# Fitting a nanobody to a PadR family regulator

How can a binder cover exposed hydrocarbon without stranding the charges around it? The target, a PadR family transcriptional regulator from Halobacteria, poses this problem at a mostly helical site, where methionine, valine and leucine lie among acidic side chains and arginine. The binder is a nanobody, whose variable loops are called CDRs. All structures here are modeled, so read every effect on binding as a prediction.

Target sequence: MATFTGFQRDQLMVIAGLDNPSGQALKEDLEKEYDSEINHGRLYPNLDTLVYSGFVEKGTIDRRTNSHQITEEGRSALTDHLEWEQQYF

Starting nanobody: EVQLVESGGGLVQPGGSLRLSCAASGRFARYQNMAWFRQAPGQEREFVAGINAGGSSTLYADSVRGRFTNSRDNSKNTLYLQMNSLRAEDTAVYYCAAAVGIGGSAYIRPSSVIYWGQGTLVTVSS

This is the structural model for those sequences.
């Protein structure tokens, strides 16, 4: 079983491919992939779960804006999940 | 799921040039680090060149640095390898590879690759 939801997996994918994105940057890129709006109340609690789980490290861009970086643990978990998916589907 | 399809391989004389392409498709393909690997008969698959998801950082194996240029076009989800001053020892099957990004790093170990293409043969011969 995955250690994160499908939405969280998608957050990890985008974060890993961007250079320390803000929550807004993450939201915008996810919205492009989903071709739909993602509300604040879905985005941030899921992102906070990834931070609490140790898969994303939160930093600071400025006083009002945080940055996000995938951790080694997050990258390993995401890689294992994607390899698992490829084997079965 | 990301799918990778290489093209552009062929027969070329020593000193010549060739450009390989790798078309990537699937959700979130543009957010992955990508690389070229190659494998000559009887040899292990070896790293050739890598590029991070944003295209801002590249890394080359010592044997190709200065001769090969790795680049990507994220609007087309396509990875390119421009190979110049080709030598007989560059003969190999060239594979496109993708892995989860690692903050600015362009290196990918073969064991970390999630998706491989089927490969395209490059032959450098007189």

Numbering is sequential along each chain and follows no antibody scheme. Replacements are always in the binder. Each trial is compared with the baseline, the best design so far.

## Trial 1: Ile102 to Leu and Ile114 to Val

Problem: In CDR3, Ile102 touches target Arg75. Ile114 rests against target Thr79 and Leu82, and its backbone hydrogen-bonds to Gln86. What follows from reshaping both?

Solution: Predicted affinity rises, and both replacements enter the baseline. Val114 keeps the old contacts, while Leu102 adds target Ile70, Thr71 and Glu72. That wider reach may explain the gain, though neither replacement is tested alone.

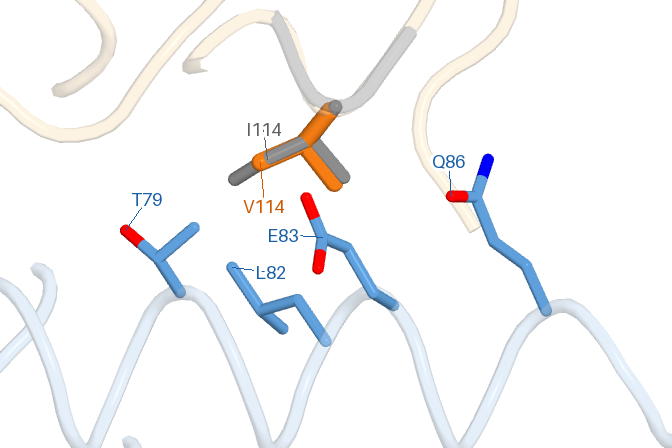
Ile114 to Val beside Thr79, Leu82 and Gln86, with the old side chain gray, the new one orange and target residues blue. Only one of the repeated predictions is pictured each time, with dashes for its possible hydrogen bonds; some don't hold up in repeat predictions, and the text doesn't count them.

## Trial 2: Gly101 to Pro and Ser112 to Asp

Problem: In CDR3, Gly101 grazes target Ala16, Ile70 and Arg75, and Ser112 grazes Arg75 and Thr79. How do a ring and an acid fare?

Solution: The pair is predicted to boost binding and is carried forward. Pro101 sits against target Ala16, and Asp112 forms a salt bridge with Arg75. Binder Tyr31 and Val100 now reach target Met13, and Val100's backbone hydrogen-bonds to Arg75. Loop stiffening and charge pairing could both contribute.

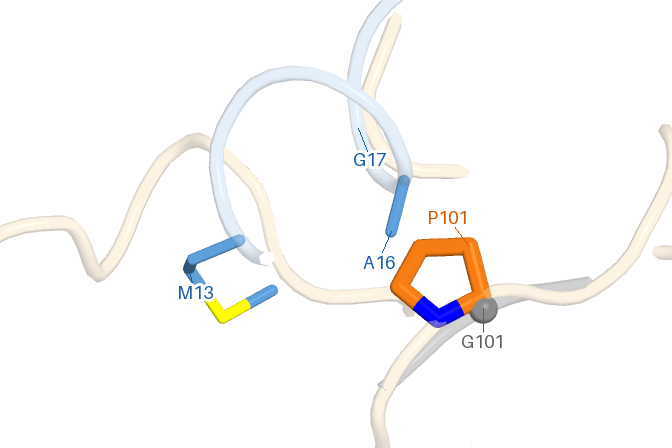
Gly101 to Pro near target Met13, Ala16 and Gly17.

## Trial 3: Arg30 to Ala and Tyr31 to Ser

Problem: In CDR1, Arg30 brushes target Glu33. Tyr31 covers target Met13, Val14, Gly17, Leu18, Asp29 and Glu33, hydrogen-bonding to Asp29. What happens when both shrink?

Solution: Predicted affinity falls sharply, and the baseline stands. The model finds no reliable binding arrangement. Losing tyrosine's broad contact is a likely cause, but the two effects cannot be separated.

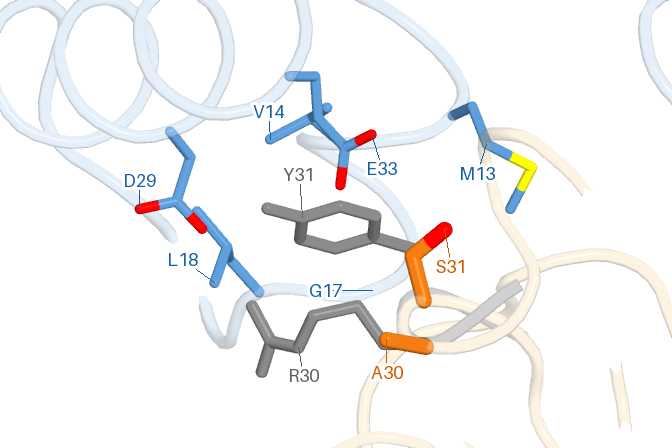
Arg30 to Ala and Tyr31 to Ser, overlaid on the baseline pose near target Val14, Leu18, Asp29 and Glu33.

## Trial 4: Pro101 to Ile

Problem: Pro101 lies against target Ala16. How does a branched side chain compare?

Solution: The calculation strongly disfavors it, so proline stays. Ile101 only skims target Arg75, and binder Val100 loses target Met13. Extra bulk may displace the loop.

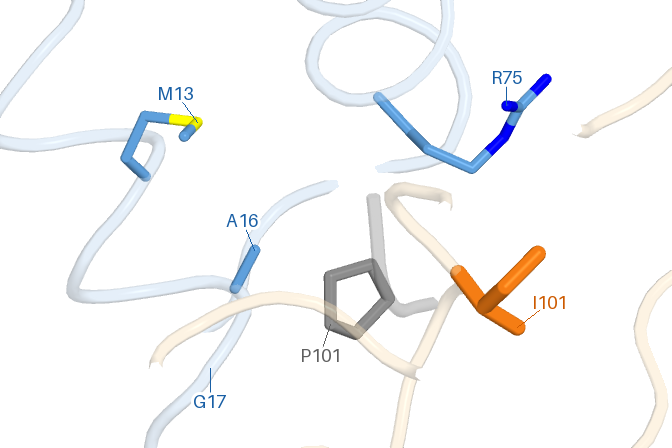
Pro101 to Ile near target Ala16 and Arg75.

## Trial 5: Phe28 to Arg and Leu102 to Ser

Problem: Phe28 in CDR1 contacts target Asp10, Met13, Val14, Leu30 and Glu33. Leu102 contacts target Ile70, Glu72 and Arg75. What do polar side chains do here?

Solution: The result is a large predicted loss, and neither is kept. No dependable pose emerges, plausibly because nonpolar packing disappears from two loops at once.

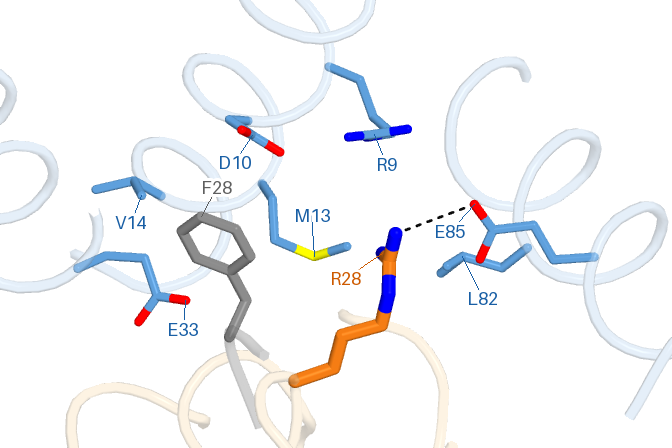
Phe28 to Arg near target Asp10, Met13, Val14 and Glu33.

## Trial 6: Phe28 to Asn

Problem: Phe28 spans the target's Met13, Val14 and Leu30 and their acidic neighbors. What is the effect of a small amide?

Solution: The predicted effect is strongly negative, and phenylalanine remains. Asn28 touches only target Met13, which binder Gln32 and Val100 both lose. Asparagine seems too short and polar for this patch.

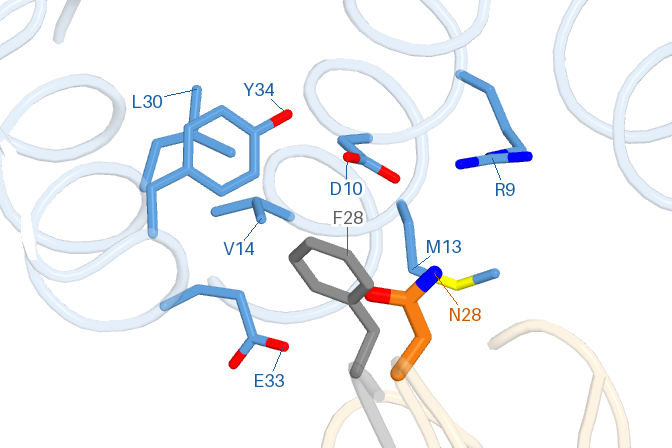
Asn in place of Phe28 near target Met13, Val14 and Leu30.

## Trial 7: Arg27 to Tyr

Problem: In the current baseline, Arg27 of CDR1 forms a salt bridge with target Asp10 but lies near the like-charged Arg9. How does a neutral aromatic compare?

Solution: Predicted affinity is essentially unchanged, so arginine stays. Tyr27 hydrogen-bonds to target Arg9 and Asp10 and leans on Arg9, Met13 and Leu82. These contacts and the relieved repulsion may just offset the lost salt bridge.

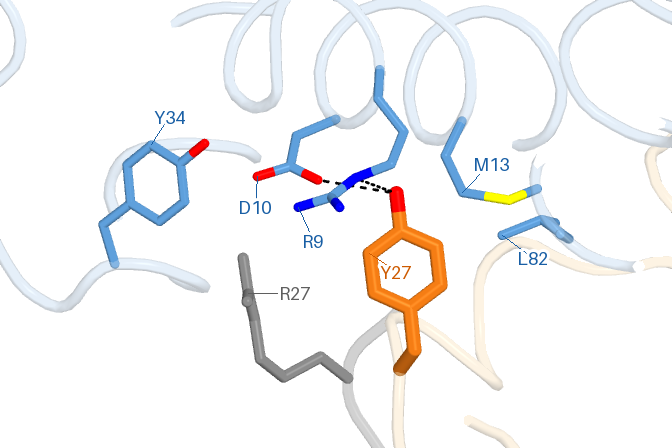
Arg27 to Tyr near target Arg9, Asp10, Met13 and Leu82.

## Trial 8: Pro101 to Tyr

Problem: Pro101 meets the target at Ala16. What does an aromatic ring do there?

Solution: It is predicted to diminish binding greatly and is dropped. Tyr101 still touches target Ala16, but binder Gln32 and Val100 lose target Met13. As with isoleucine, a larger residue appears to disturb its neighbors.

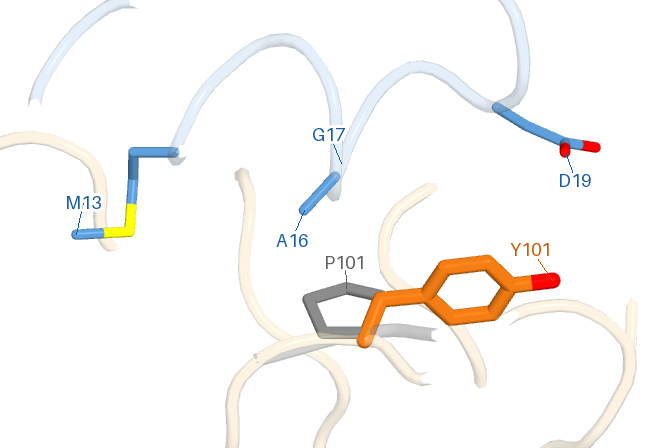
Pro101 to Tyr near target Met13, Ala16 and Gly17.

## Trial 9: Phe28 to Leu

Problem: Phe28 covers target Met13, Val14 and Leu30, along with Asp10 and Glu33. How does an aliphatic side chain fare?

Solution: The predicted effect is about neutral, and the baseline holds. Leu28 retains target Asp10, Met13 and Glu33. Leucine resembles asparagine in size, so nonpolar character probably matters more here than the ring itself.

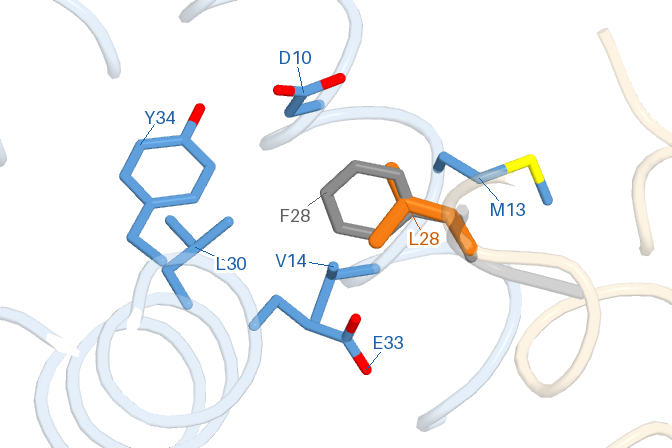
Phe28 to Leu near target Asp10, Met13 and Glu33.

## Trial 10: Ala53 to His and Val100 to Trp

Problem: Ala53 in CDR2 faces target Gly17. Val100 touches target Met13, Arg75 and Leu78, with a backbone hydrogen bond to Arg75. What follows from enlarging both?

Solution: The pair is heavily disfavored by the calculation and is discarded. The binder has no trustworthy placement. Either ring might crowd a close-fitting surface.

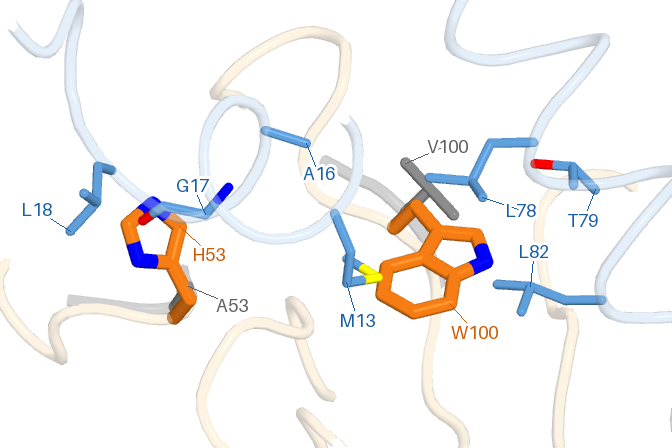
Ala53 to His and Val100 to Trp, overlaid on the baseline pose near target Met13, Gly17 and Leu78.

## Trial 11: Gln32 to Phe and Pro101 to Gly

Problem: Gln32 in CDR1 touches target Met13, and Pro101 touches target Ala16. What is the net effect of adding one ring and removing another?

Solution: Predicted affinity holds roughly steady, and neither is adopted. Phe32 contacts target Met13 and Leu82, while Gly101's backbone hydrogen-bonds to Arg75. Binder Arg27 loses its salt bridge. The replacements may be individually neutral or may cancel.

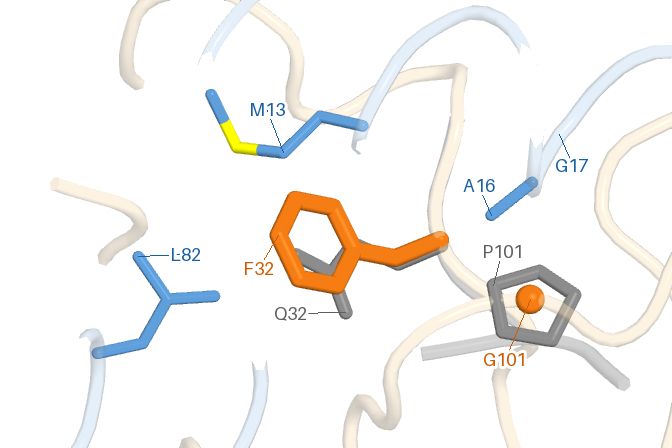
Gln32 to Phe and Pro101 to Gly near target Met13, Ala16 and Leu82.

## Trial 12: Leu102 to Val

Problem: Leu102 lies along target Ile70, Glu72 and Arg75. What does shortening it do?

Solution: The predicted effect is negative, so leucine stays. Val102 touches the same residues, but binder Val100 loses its hydrogen bond to target Arg75, and binder Arg27 its salt bridge. The shorter branch may seat the loop differently, though its own contacts do not explain the loss.

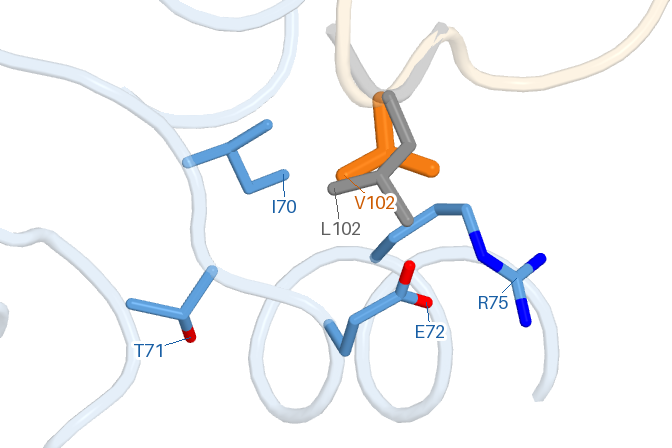
Leu102 to Val near target Ile70, Glu72 and Arg75.

## Trial 13: Tyr31 to His and Val114 to Phe

Problem: Tyr31 lies across target Met13, Val14, Gly17, Leu18 and Glu33 and hydrogen-bonds to Asp29. Val114 contacts target Thr79, Leu82 and, through its backbone, Gln86. How do these replacements fare?

Solution: Predicted affinity falls, and the baseline is retained. His31 keeps the hydrogen bond but loses target Glu33. Phe114 keeps only target Leu82. Either poorer fit could be responsible.

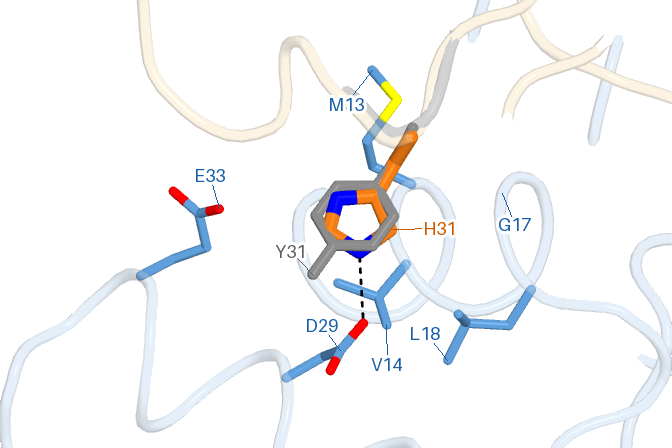
Tyr31 to His near target Val14, Leu18, Asp29 and Glu33.

## Trial 14: Phe28 to Lys

Problem: Phe28 touches the target's acidic Asp10 and Glu33 as well as Met13, Val14 and Leu30. What does a positive charge do?

Solution: A large predicted loss rules out keeping it. The model cannot settle on a pose. Nearby acids apparently do not repay the cost of putting a charge against hydrocarbon.

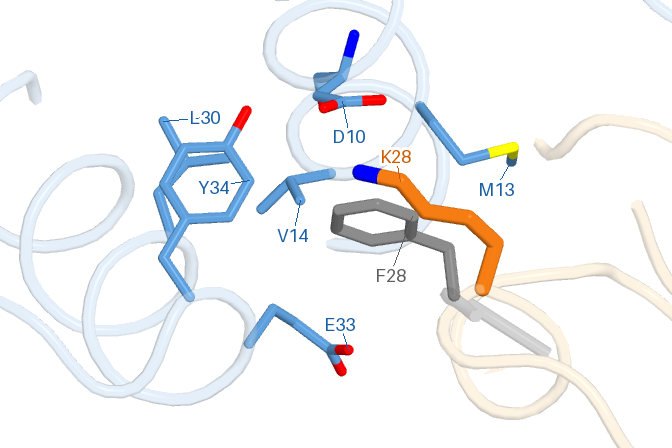
Phe28 to Lys, overlaid on the baseline pose near target Asp10, Met13, Leu30 and Glu33.

## Trial 15: Gln32 to Phe

Problem: Gln32 touches target Met13. What does phenylalanine do with Pro101 left in place?

Solution: The predicted effect is positive, and Phe32 joins the baseline. It spans target Met13 and Leu82, probably burying more nonpolar surface, although binder Val100 loses Met13. Comparison with trial 11 suggests that glycine at 101 cancels this benefit.

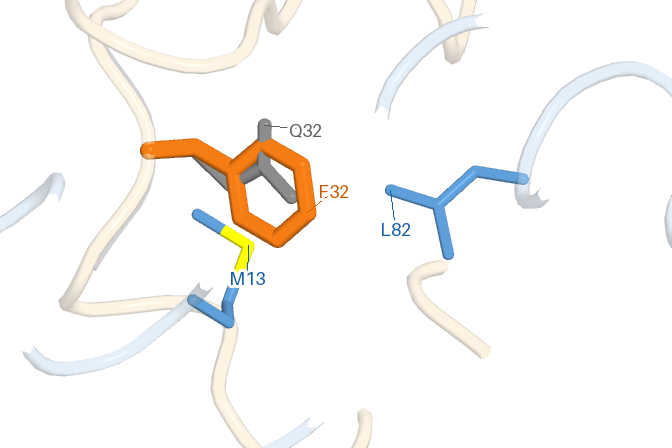
Gln32 to Phe near target Met13 and Leu82.

## Trial 16: Val100 to Leu and Pro101 to Ser

Problem: Val100 contacts target Arg75 and Leu78, its backbone hydrogen-bonding to Arg75. Pro101 contacts target Ala16. What happens when both change?

Solution: The pair is predicted to diminish binding and is set aside. Leu100 meets target Leu78 and Thr79 without the hydrogen bond, Ser101 makes only glancing contacts, and binder Leu102 loses target Arg75. Either replacement may loosen the loop's fit.

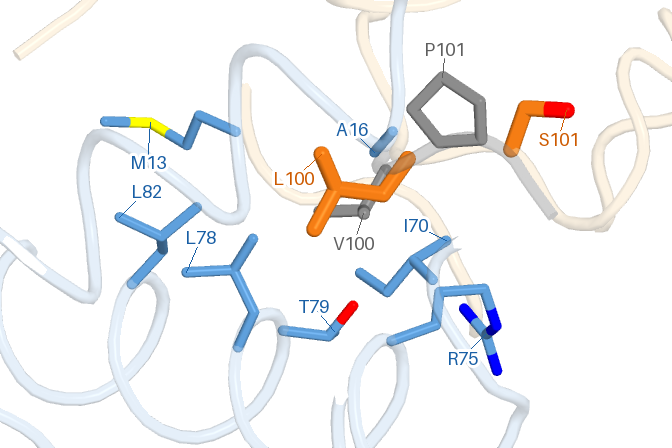
Val100 to Leu and Pro101 to Ser near target Ala16, Arg75, Leu78 and Thr79.

## The resulting design

The best design comes from trial 15 and carries Phe32, Pro101, Leu102, Asp112 and Val114. Its predicted binding is far better than the starting nanobody's, and its interface is modeled with confidence.

Final sequence: EVQLVESGGGLVQPGGSLRLSCAASGRFARYFNMAWFRQAPGQEREFVAGINAGGSSTLYADSVRGRFTNSRDNSKNTLYLQMNSLRAEDTAVYYCAAAVPLGGSAYIRPSDVVYWGQGTLVTVSS

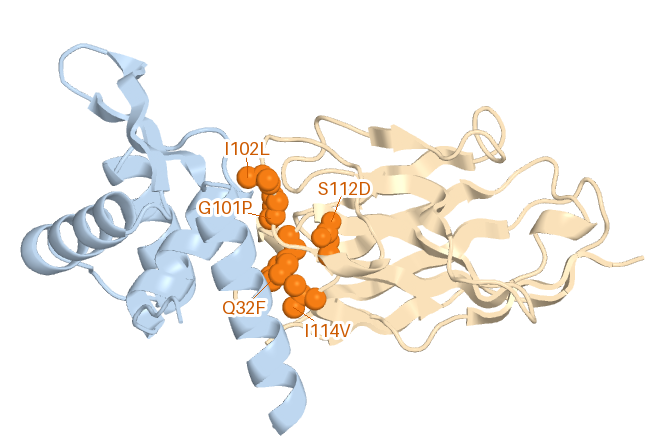
The final complex, with the target pale blue, the binder pale orange and side chains that differ from the start as orange spheres.

## What this target wants

In CDR1, the predictions favor nonpolar cover around target Met13: phenylalanine or leucine at binder position 28, and phenylalanine at 32 reaching target Leu82. Tyr31 combines packing with a hydrogen bond to target Asp29 and is changed only in pairs, both disfavored. Position 27 accepts arginine or tyrosine.

In CDR3, they favor compact Val100 and Pro101, with Leu102 along target Ile70 to Arg75. Asp112 pairs with target Arg75, and Val114 fits against target Thr79 and Leu82, though both arrive alongside other replacements.

The calculations argue against polar or charged residues at binder position 28, bulk at 101 and valine at 102. Enlarging 53 and 100 together is also disfavored.